Designing a minibinder for an RTX toxin-activating lysine-acyltransferase

A surface that mixes greasy side chains with lysines and arginines poses a chemical problem: a binder must cover the nonpolar parts without stranding charged groups away from water. The target here, an RTX toxin-activating lysine-acyltransferase from Paracoccaceae (possibly one domain of it), presents such a site across helices, strands and loops. All structures and outcomes below are computed from predicted interfaces, and none is measured.

Target sequence: MNNPAKTPIDPEFPSPEKLRAYGDFVFLALRSPHHRQMNMTGLEQAFDAPISLGQFRIFRFDDIPRGLFTWAYLGPEAEHRLVGGQSLRPQDWRSGEHLWLIDLIAPYPGLIRGMSRWIMQKGNFAKRDFYFRRVKDGDKTRRILHVDLDHPTKKARMLSNRDFPG

Starting binder: MSEKLKELKKLSDEELAEYLNEKFGDYAKIRIEDVEKDEDDEDIVVFSIEFPPDVSDDQAFEAIEELFYNYLDSGSFSLEPDE

Here is the predicted structure of the unmutated complex.
Amino acid sequence: MNNPAKTPIDPEFPSPEKLRAYGDFVFLALRSPHHRQMNMTGLEQAFDAPISLGQFRIFRFDDIPRGLFTWAYLGPEAEHRLVGGQSLRPQDWRSGEHLWLIDLIAPYPGLIRGMSRWIMQKGNFAKRDFYFRRVKDGDKTRRILHVDLDHPTKKARMLSNRDFPG
Amino acid sequence: MSEKLKELKKLSDEELAEYLNEKFGDYAKIRIEDVEKDEDDEDIVVFSIEFPPDVSDDQAFEAIEELFYNYLDSGSFSLEPDE
């Protein structure tokens, strides 16, 4: 039996790498007006699964984290809950085949455009397509963008909650 | 925050679709596919961005990147401060 390099939840025996990732995430979250208001439960719900699964990318400048984003692979039921405003459960983060950009923290000038370009380059973040959800009031879905890097004409589409019935 | 970003954040979905069609109309078409209601009884416009086959992937992705950048104003994303 292979011991996976990514053990999603082992709260009592974190690796040094997992602890460092938490530090990097919190460093950036404190510099984000939205993220700095999260309580510890919110931090756990937002950060623990992607850190444990390695479903994040940190952009560093001089060894200092300057931006990050997280992603999940969602099935239909997890998508329905997410667009309805519910937080992802740990098991949701790898519940299906649809790639979703979940969180992005880039509190420094100039970096978010570079991160966007990196994400949009085929083969970096997505091989074909991904979904992105914009929220209002902290948790309600405002817009859903679907980017399909291989679609012959409709490479981007703005969707609604009705596209994710469960 | 730039004046452009402030203006984009205030647009309805229909106004956004019109803006994008005007901004990128040389090589992109915005097609309105549906108008729906969200849980707050406000309009959501379902639309797509279409690029003719002779537009390079790089050009298409630059346009989508601009949309993506201008709409990274959720609680989960930080927008670049004004410069």

The starting binder, which cannot be placed reliably on the target, is the first running best. Each round makes replacements in the running best and is compared with it.

Round 1. Phe68Arg in the binder's third helix, with Leu72Ala and Glu80Ile in the loop that follows, ranks worse. Neither version docks convincingly, so contacts cannot explain the drop.

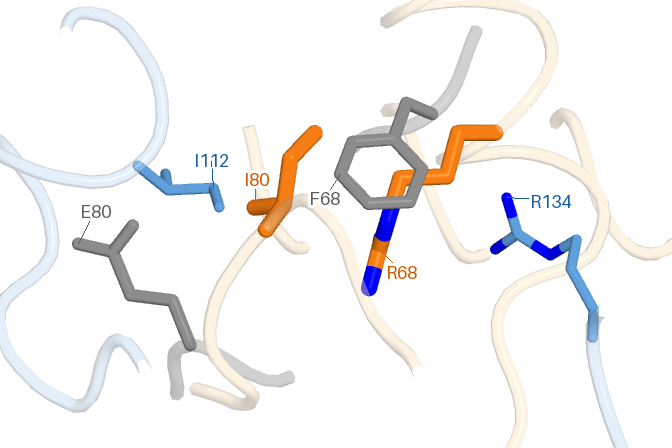
Phe68Arg and Glu80Ile near target Ile112 and Arg134, with the old binder laid onto the new pose, old side chains in gray, new ones in orange and target residues in blue. The close-ups each come from a single predicted structure, whose polar contacts are dashed; some don't hold up in repeat predictions, and the text doesn't count them.

Round 2. Glu33Met, in the first strand, leaves the ranking essentially unchanged. It trades a charge for a flexible nonpolar side chain, but the placement remains uncertain and the starting design stays.

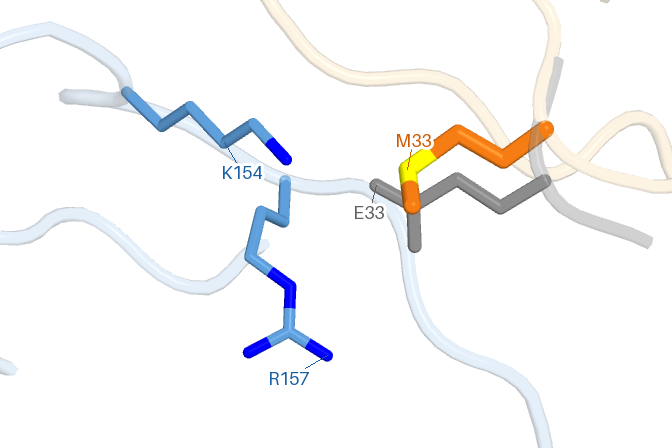
Glu33Met with target Lys154 and Arg157.

Round 3. Glu36Ser in the first strand, Asp40Tyr in the next loop and Ile44Val in the second strand together rank about level. With no dependable pose, this says little about what these positions need, and none is kept.

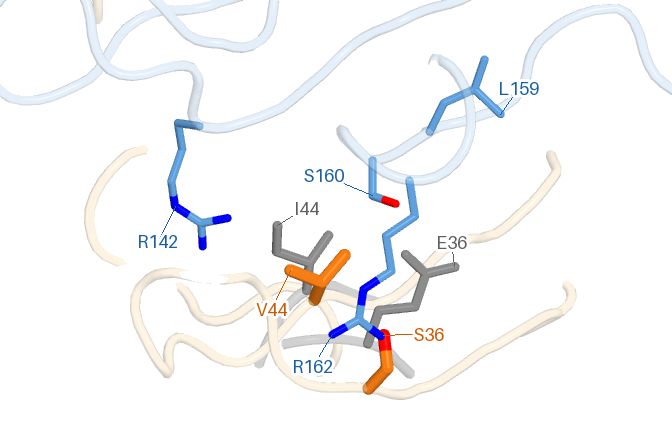
Glu36Ser and Ile44Val with target Arg142, Leu159, Ser160 and Arg162.

Round 4. Tyr71Gln, in the third helix, is predicted to boost binding. A well-defined complex now appears, with Gln71 resting against target Phe132 and hydrogen-bonding to target Arg134 and Arg143. A slim, flexible amide probably suits this border between aromatic and charged surface better than a bulky ring. This design becomes the running best.

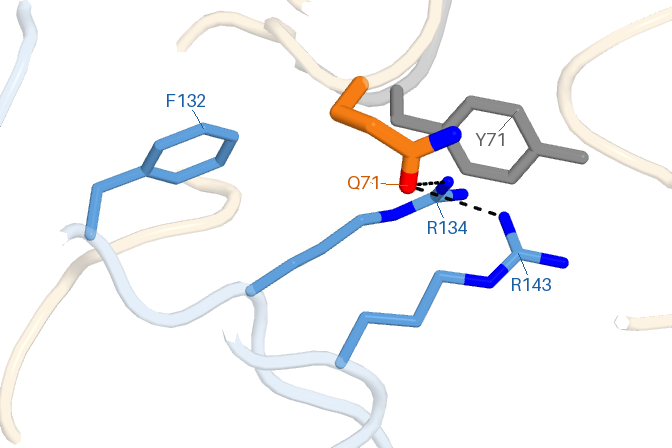
Tyr71Gln with target Phe132, Arg134 and Arg143.

Round 5. Lys9Ile in an early loop, Ser48Asn in the second strand and Leu72Trp rank lower, and the pose becomes uncertain. Binder Lys9 only grazed the target, whereas Ser48 lay against target Lys154 and Arg157, and Leu72 against target Leu104, Ile112 and Ser116. Tryptophan may overfill that patch, though its effect is not isolated.

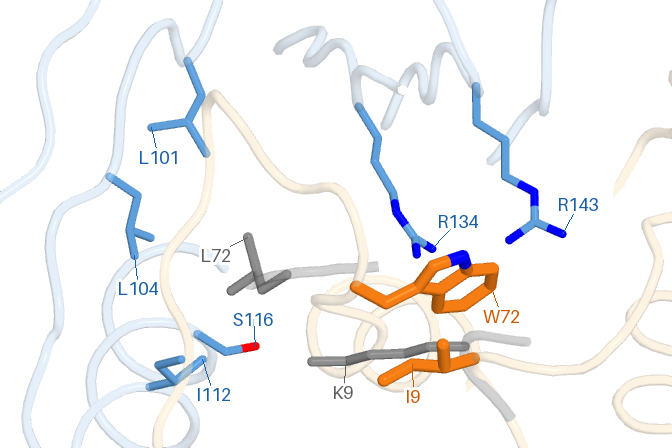
Leu72Trp and Lys9Ile, laid onto the earlier pose, with target Leu104, Ile112, Ser116, Arg134 and Arg143.

Round 6. Glu36Asp, Phe51Thr (just past the second strand) and Tyr69Gly (third helix) rank far worse, with no reliable docking. Binder Glu36 had a hydrogen bond to target Ser160 and a salt bridge to Arg162, which a shorter acid may struggle to reach. The binder also gives up the rings of Phe51, beside target Lys155, and Tyr69, over target Ile112, Arg113 and Ser116. Any of these losses could matter.

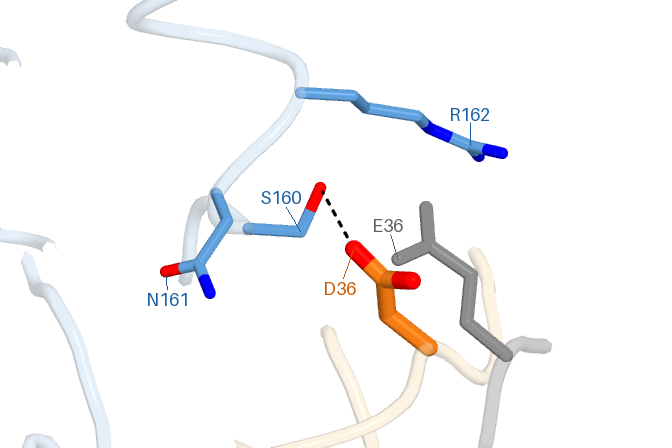
Glu36Asp with target Ser160, Asn161 and Arg162.

Round 7. Val46Ile in the second strand, with Gly75Ala and Glu80Ile in the binder's tail, is predicted to diminish binding, and the placement is again doubtful. Binder Val46 had been marginal, but Gly75 made a backbone hydrogen bond with target Leu104, and Glu80 reached target Ser87, Gly138 and Asp139. The replacements may disturb the tail's path.

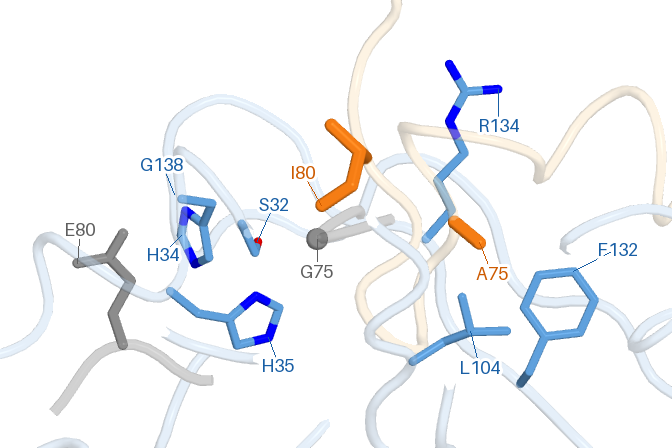
Glu80Ile and Gly75Ala, laid onto the earlier pose, with target Ser32, His34, His35, Leu104 and Gly138.

Round 8. Glu39Arg, in the loop between the first two strands, ranks worse on its own. The glutamate lay against target Lys140, and with arginine the complex is no longer well defined. Repulsion between positive charges is the likely reason.

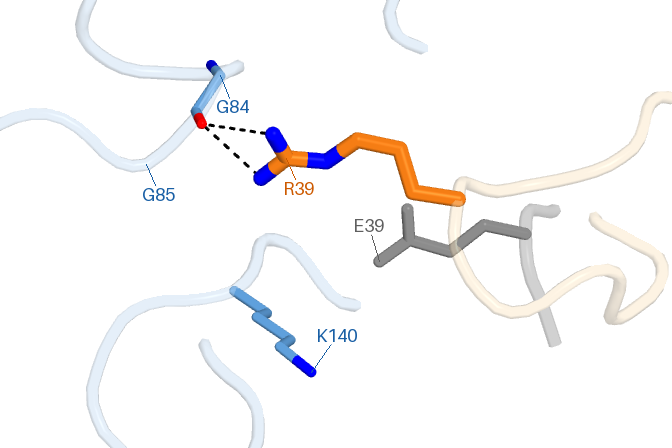
Glu39Arg with target Gly84, Gly85 and Lys140.

Round 9. With Ile64Val, in the third helix, the design ranks far better and becomes the running best. Valine retains isoleucine's contacts with target Met120, Val147, Lys155 and Ala156 and adds Leu149. Binder Phe61 gains target Gln121 and binder Val46 gains target Leu159, while the tail sheds some contacts. That a smaller residue touches more suggests that removing one carbon lets the helix seat more snugly.

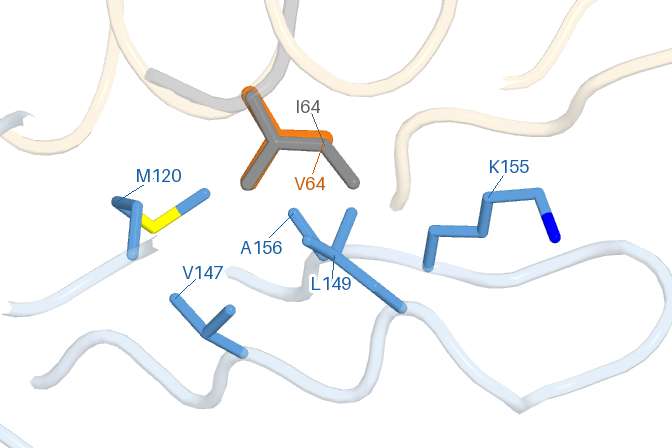
Ile64Val with target Met120, Val147, Leu149, Lys155 and Ala156.

Round 10. Glu33Gln, Ile49Ser in the second strand and Leu79Phe in the tail rank far lower. Neutralizing binder position 33 removes salt bridges to target Lys154 and Arg157. Ser49 still hydrogen-bonds to the backbone of target Lys155 and Ala156, but loses isoleucine's nonpolar contact with Ala156. Position 79 holds no lasting contact either way, so the first two replacements are the likelier culprits.

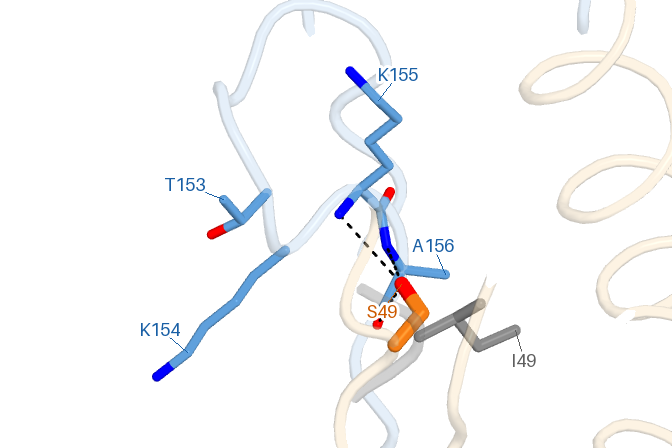
Ile49Ser with target Thr153, Lys154, Lys155 and Ala156.

Round 11. A large fall in rank follows Glu36Ser with Leu72Arg, and no trustworthy pose remains. Serine cannot form the salt bridge to target Arg162, while arginine brings a charge to where leucine met target Leu104, Ile112, Ser116 and Phe132. Glu36Ser was part of the level result in round 3, but that binder had no defined interface to lose.

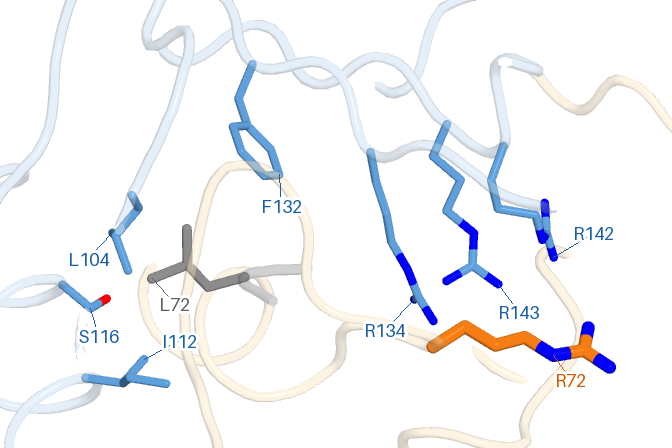
Leu72Arg, laid onto the earlier pose, with target Leu104, Ile112, Ser116, Phe132 and Arg134.

Round 12. Ile49Leu and Gly75Asp rank higher, and both are carried forward. Leucine preserves the backbone bonds to target Lys155 and Ala156 and the nonpolar contact with Ala156. Asp75 merely brushes target Pro33, where glycine by now had no regular partner. Binder Phe77 gains target Pro107 as binder Ser74 loses target Ala106. These shifts do not clearly explain the gain.

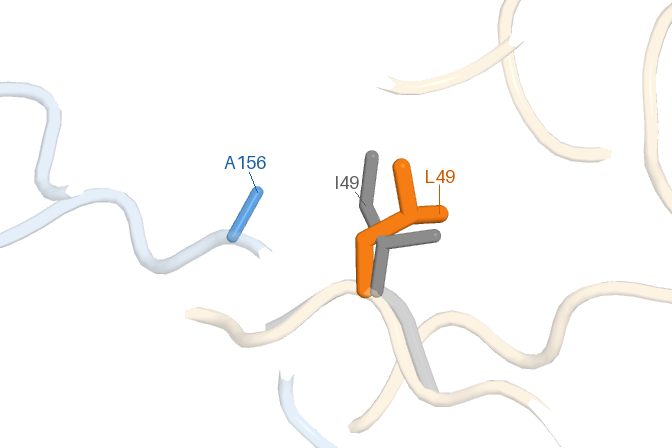
Ile49Leu with target Ala156.

Round 13. Glu36Tyr with Phe47Asp, in the second strand, is predicted to diminish binding sharply, leaving the docking unresolved. Tyrosine gives up the charge that paired with target Arg162. Binder Phe47 had joined target Met158 through both backbone and ring, and aspartate is a poor strand former and a poor neighbor for methionine. Either could be responsible.

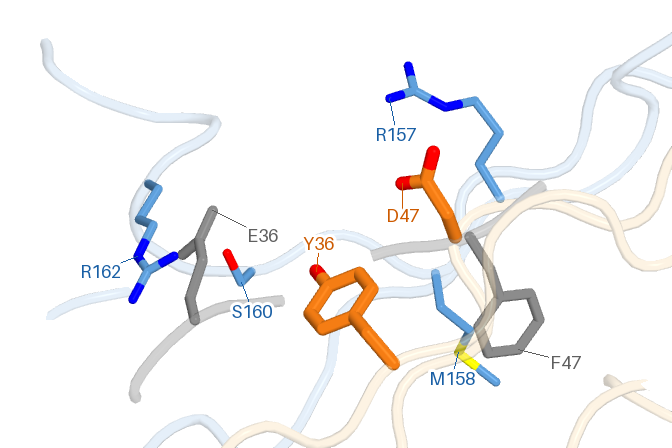
Phe47Asp and Glu36Tyr with target Arg157, Met158, Ser160 and Arg162.

Round 14. Asp73Asn and Glu80Ser, both in the tail, make no real difference to the ranking and are not kept. Position 73 loses a faint contact with target Ile112, and the previously unengaged position 80 skims target Val135 and Gly138. Binder Leu67 and Phe77 also lose contacts, at no evident cost.

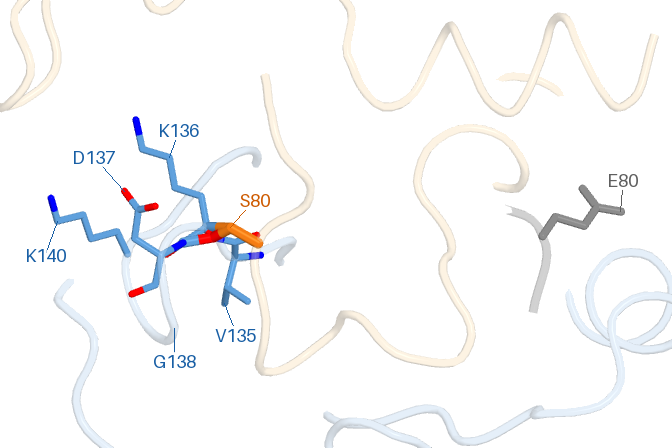
Glu80Ser, with the old binder laid onto the new pose, near target Val135, Lys136 and Gly138.

Round 15. Glu80Ser alone also ranks about the same, so the running best stands. This time serine hydrogen-bonds with target Ser87 and Gly138 and touches Asp139, and binder residues 74 to 76 gain hydrogen bonds too. Extra bonds from a probably mobile tail need not improve a design.

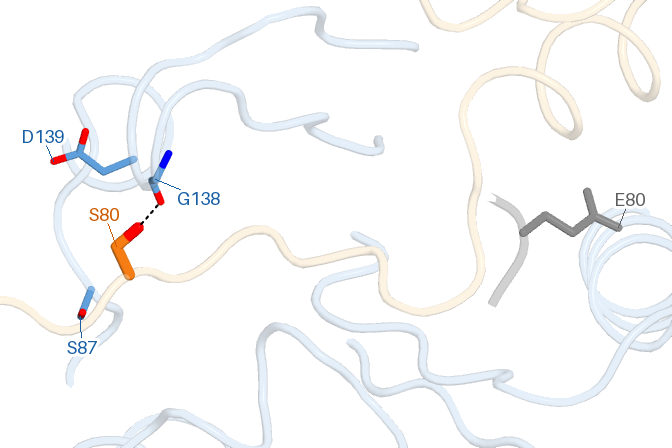
Glu80Ser, with the old binder laid onto the new pose, near target Ser87, Gly138 and Asp139.

Round 16. Ile30Val in the first strand, Pro53Leu in the loop before the third helix and Leu79Val rank better, giving a new running best. None of the old residues held a lasting contact. Val30 still has none, but Leu53 now meets target Pro152 and Thr153, and Val79 meets target Ile112. Binder Asp73 gains a salt bridge to target Arg134, and binder Ser76 engages Arg134 and Val135. Added nonpolar coverage plausibly helps, though the credit cannot be divided.

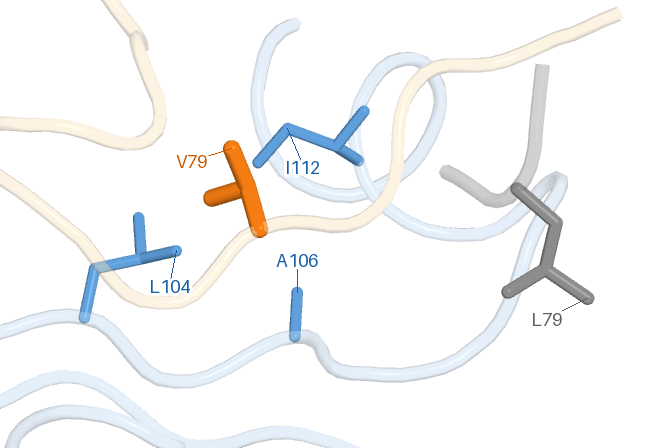
Leu79Val, with the old binder laid onto the new pose, near target Leu104, Ala106 and Ile112.

Round 17. Val45Ile and Val46Ile in the second strand, with Ser76Asn, leave the rank about where it was and are not adopted. The strand positions remain peripheral. Asn76 rests against target His34 and Val135, giving up serine's contact with Arg134 and its hydrogen bond to Val135. Elsewhere, gains in packing may offset lost salt bridges from binder Glu33 and Asp73.

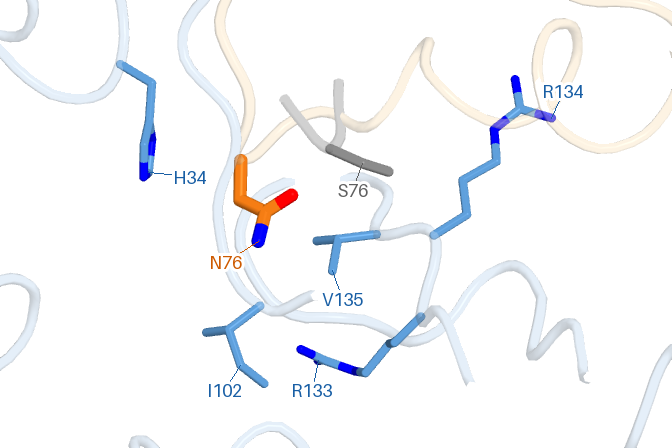
Ser76Asn with target His34, Arg133, Arg134 and Val135.

The overall best is the round 16 design, which ranks far better than the start and has a confidently predicted interface. It carries Ile30Val, Ile49Leu, Pro53Leu, Ile64Val, Tyr71Gln, Gly75Asp and Leu79Val.

Final binder: MSEKLKELKKLSDEELAEYLNEKFGDYAKVRIEDVEKDEDDEDIVVFSLEFPLDVSDDQAFEAVEELFYNQLDSDSFSVEPDE

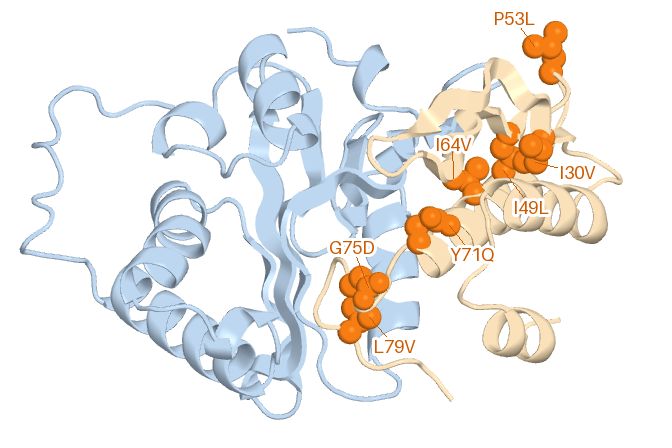
The final complex, with the target in pale blue, the binder in pale orange and side chains that differ from the start as orange spheres.

The predictions favor a closely fitted third helix. The clearest evidence is for a compact valine at binder position 64, against target Met120, Val147 and Leu149, and a glutamine at 71, bonding to target Arg134 and Arg143. Binder Phe68, Tyr69 and Leu72 cover the adjoining surface, including target Ile112, Ile119 and Phe132. Alongside, binder residues 47, 49 and 51 pair backbone to backbone with the target stretch from Thr153 to Met158, and the better designs keep them nonpolar.

Around this core, the models favor acids facing the target's bases: binder Glu39 with target Lys140, Glu33 with Lys154 and Arg157, and Glu36 with Arg162. A positive charge at 39 is best avoided. So, on weaker evidence from combined replacements, are the loss of the glutamates at 33 and 36, polar residues at 47 and 49, and much smaller, bulkier or charged residues at 72. Tail contacts shift from model to model and are a poor guide to predicted binding.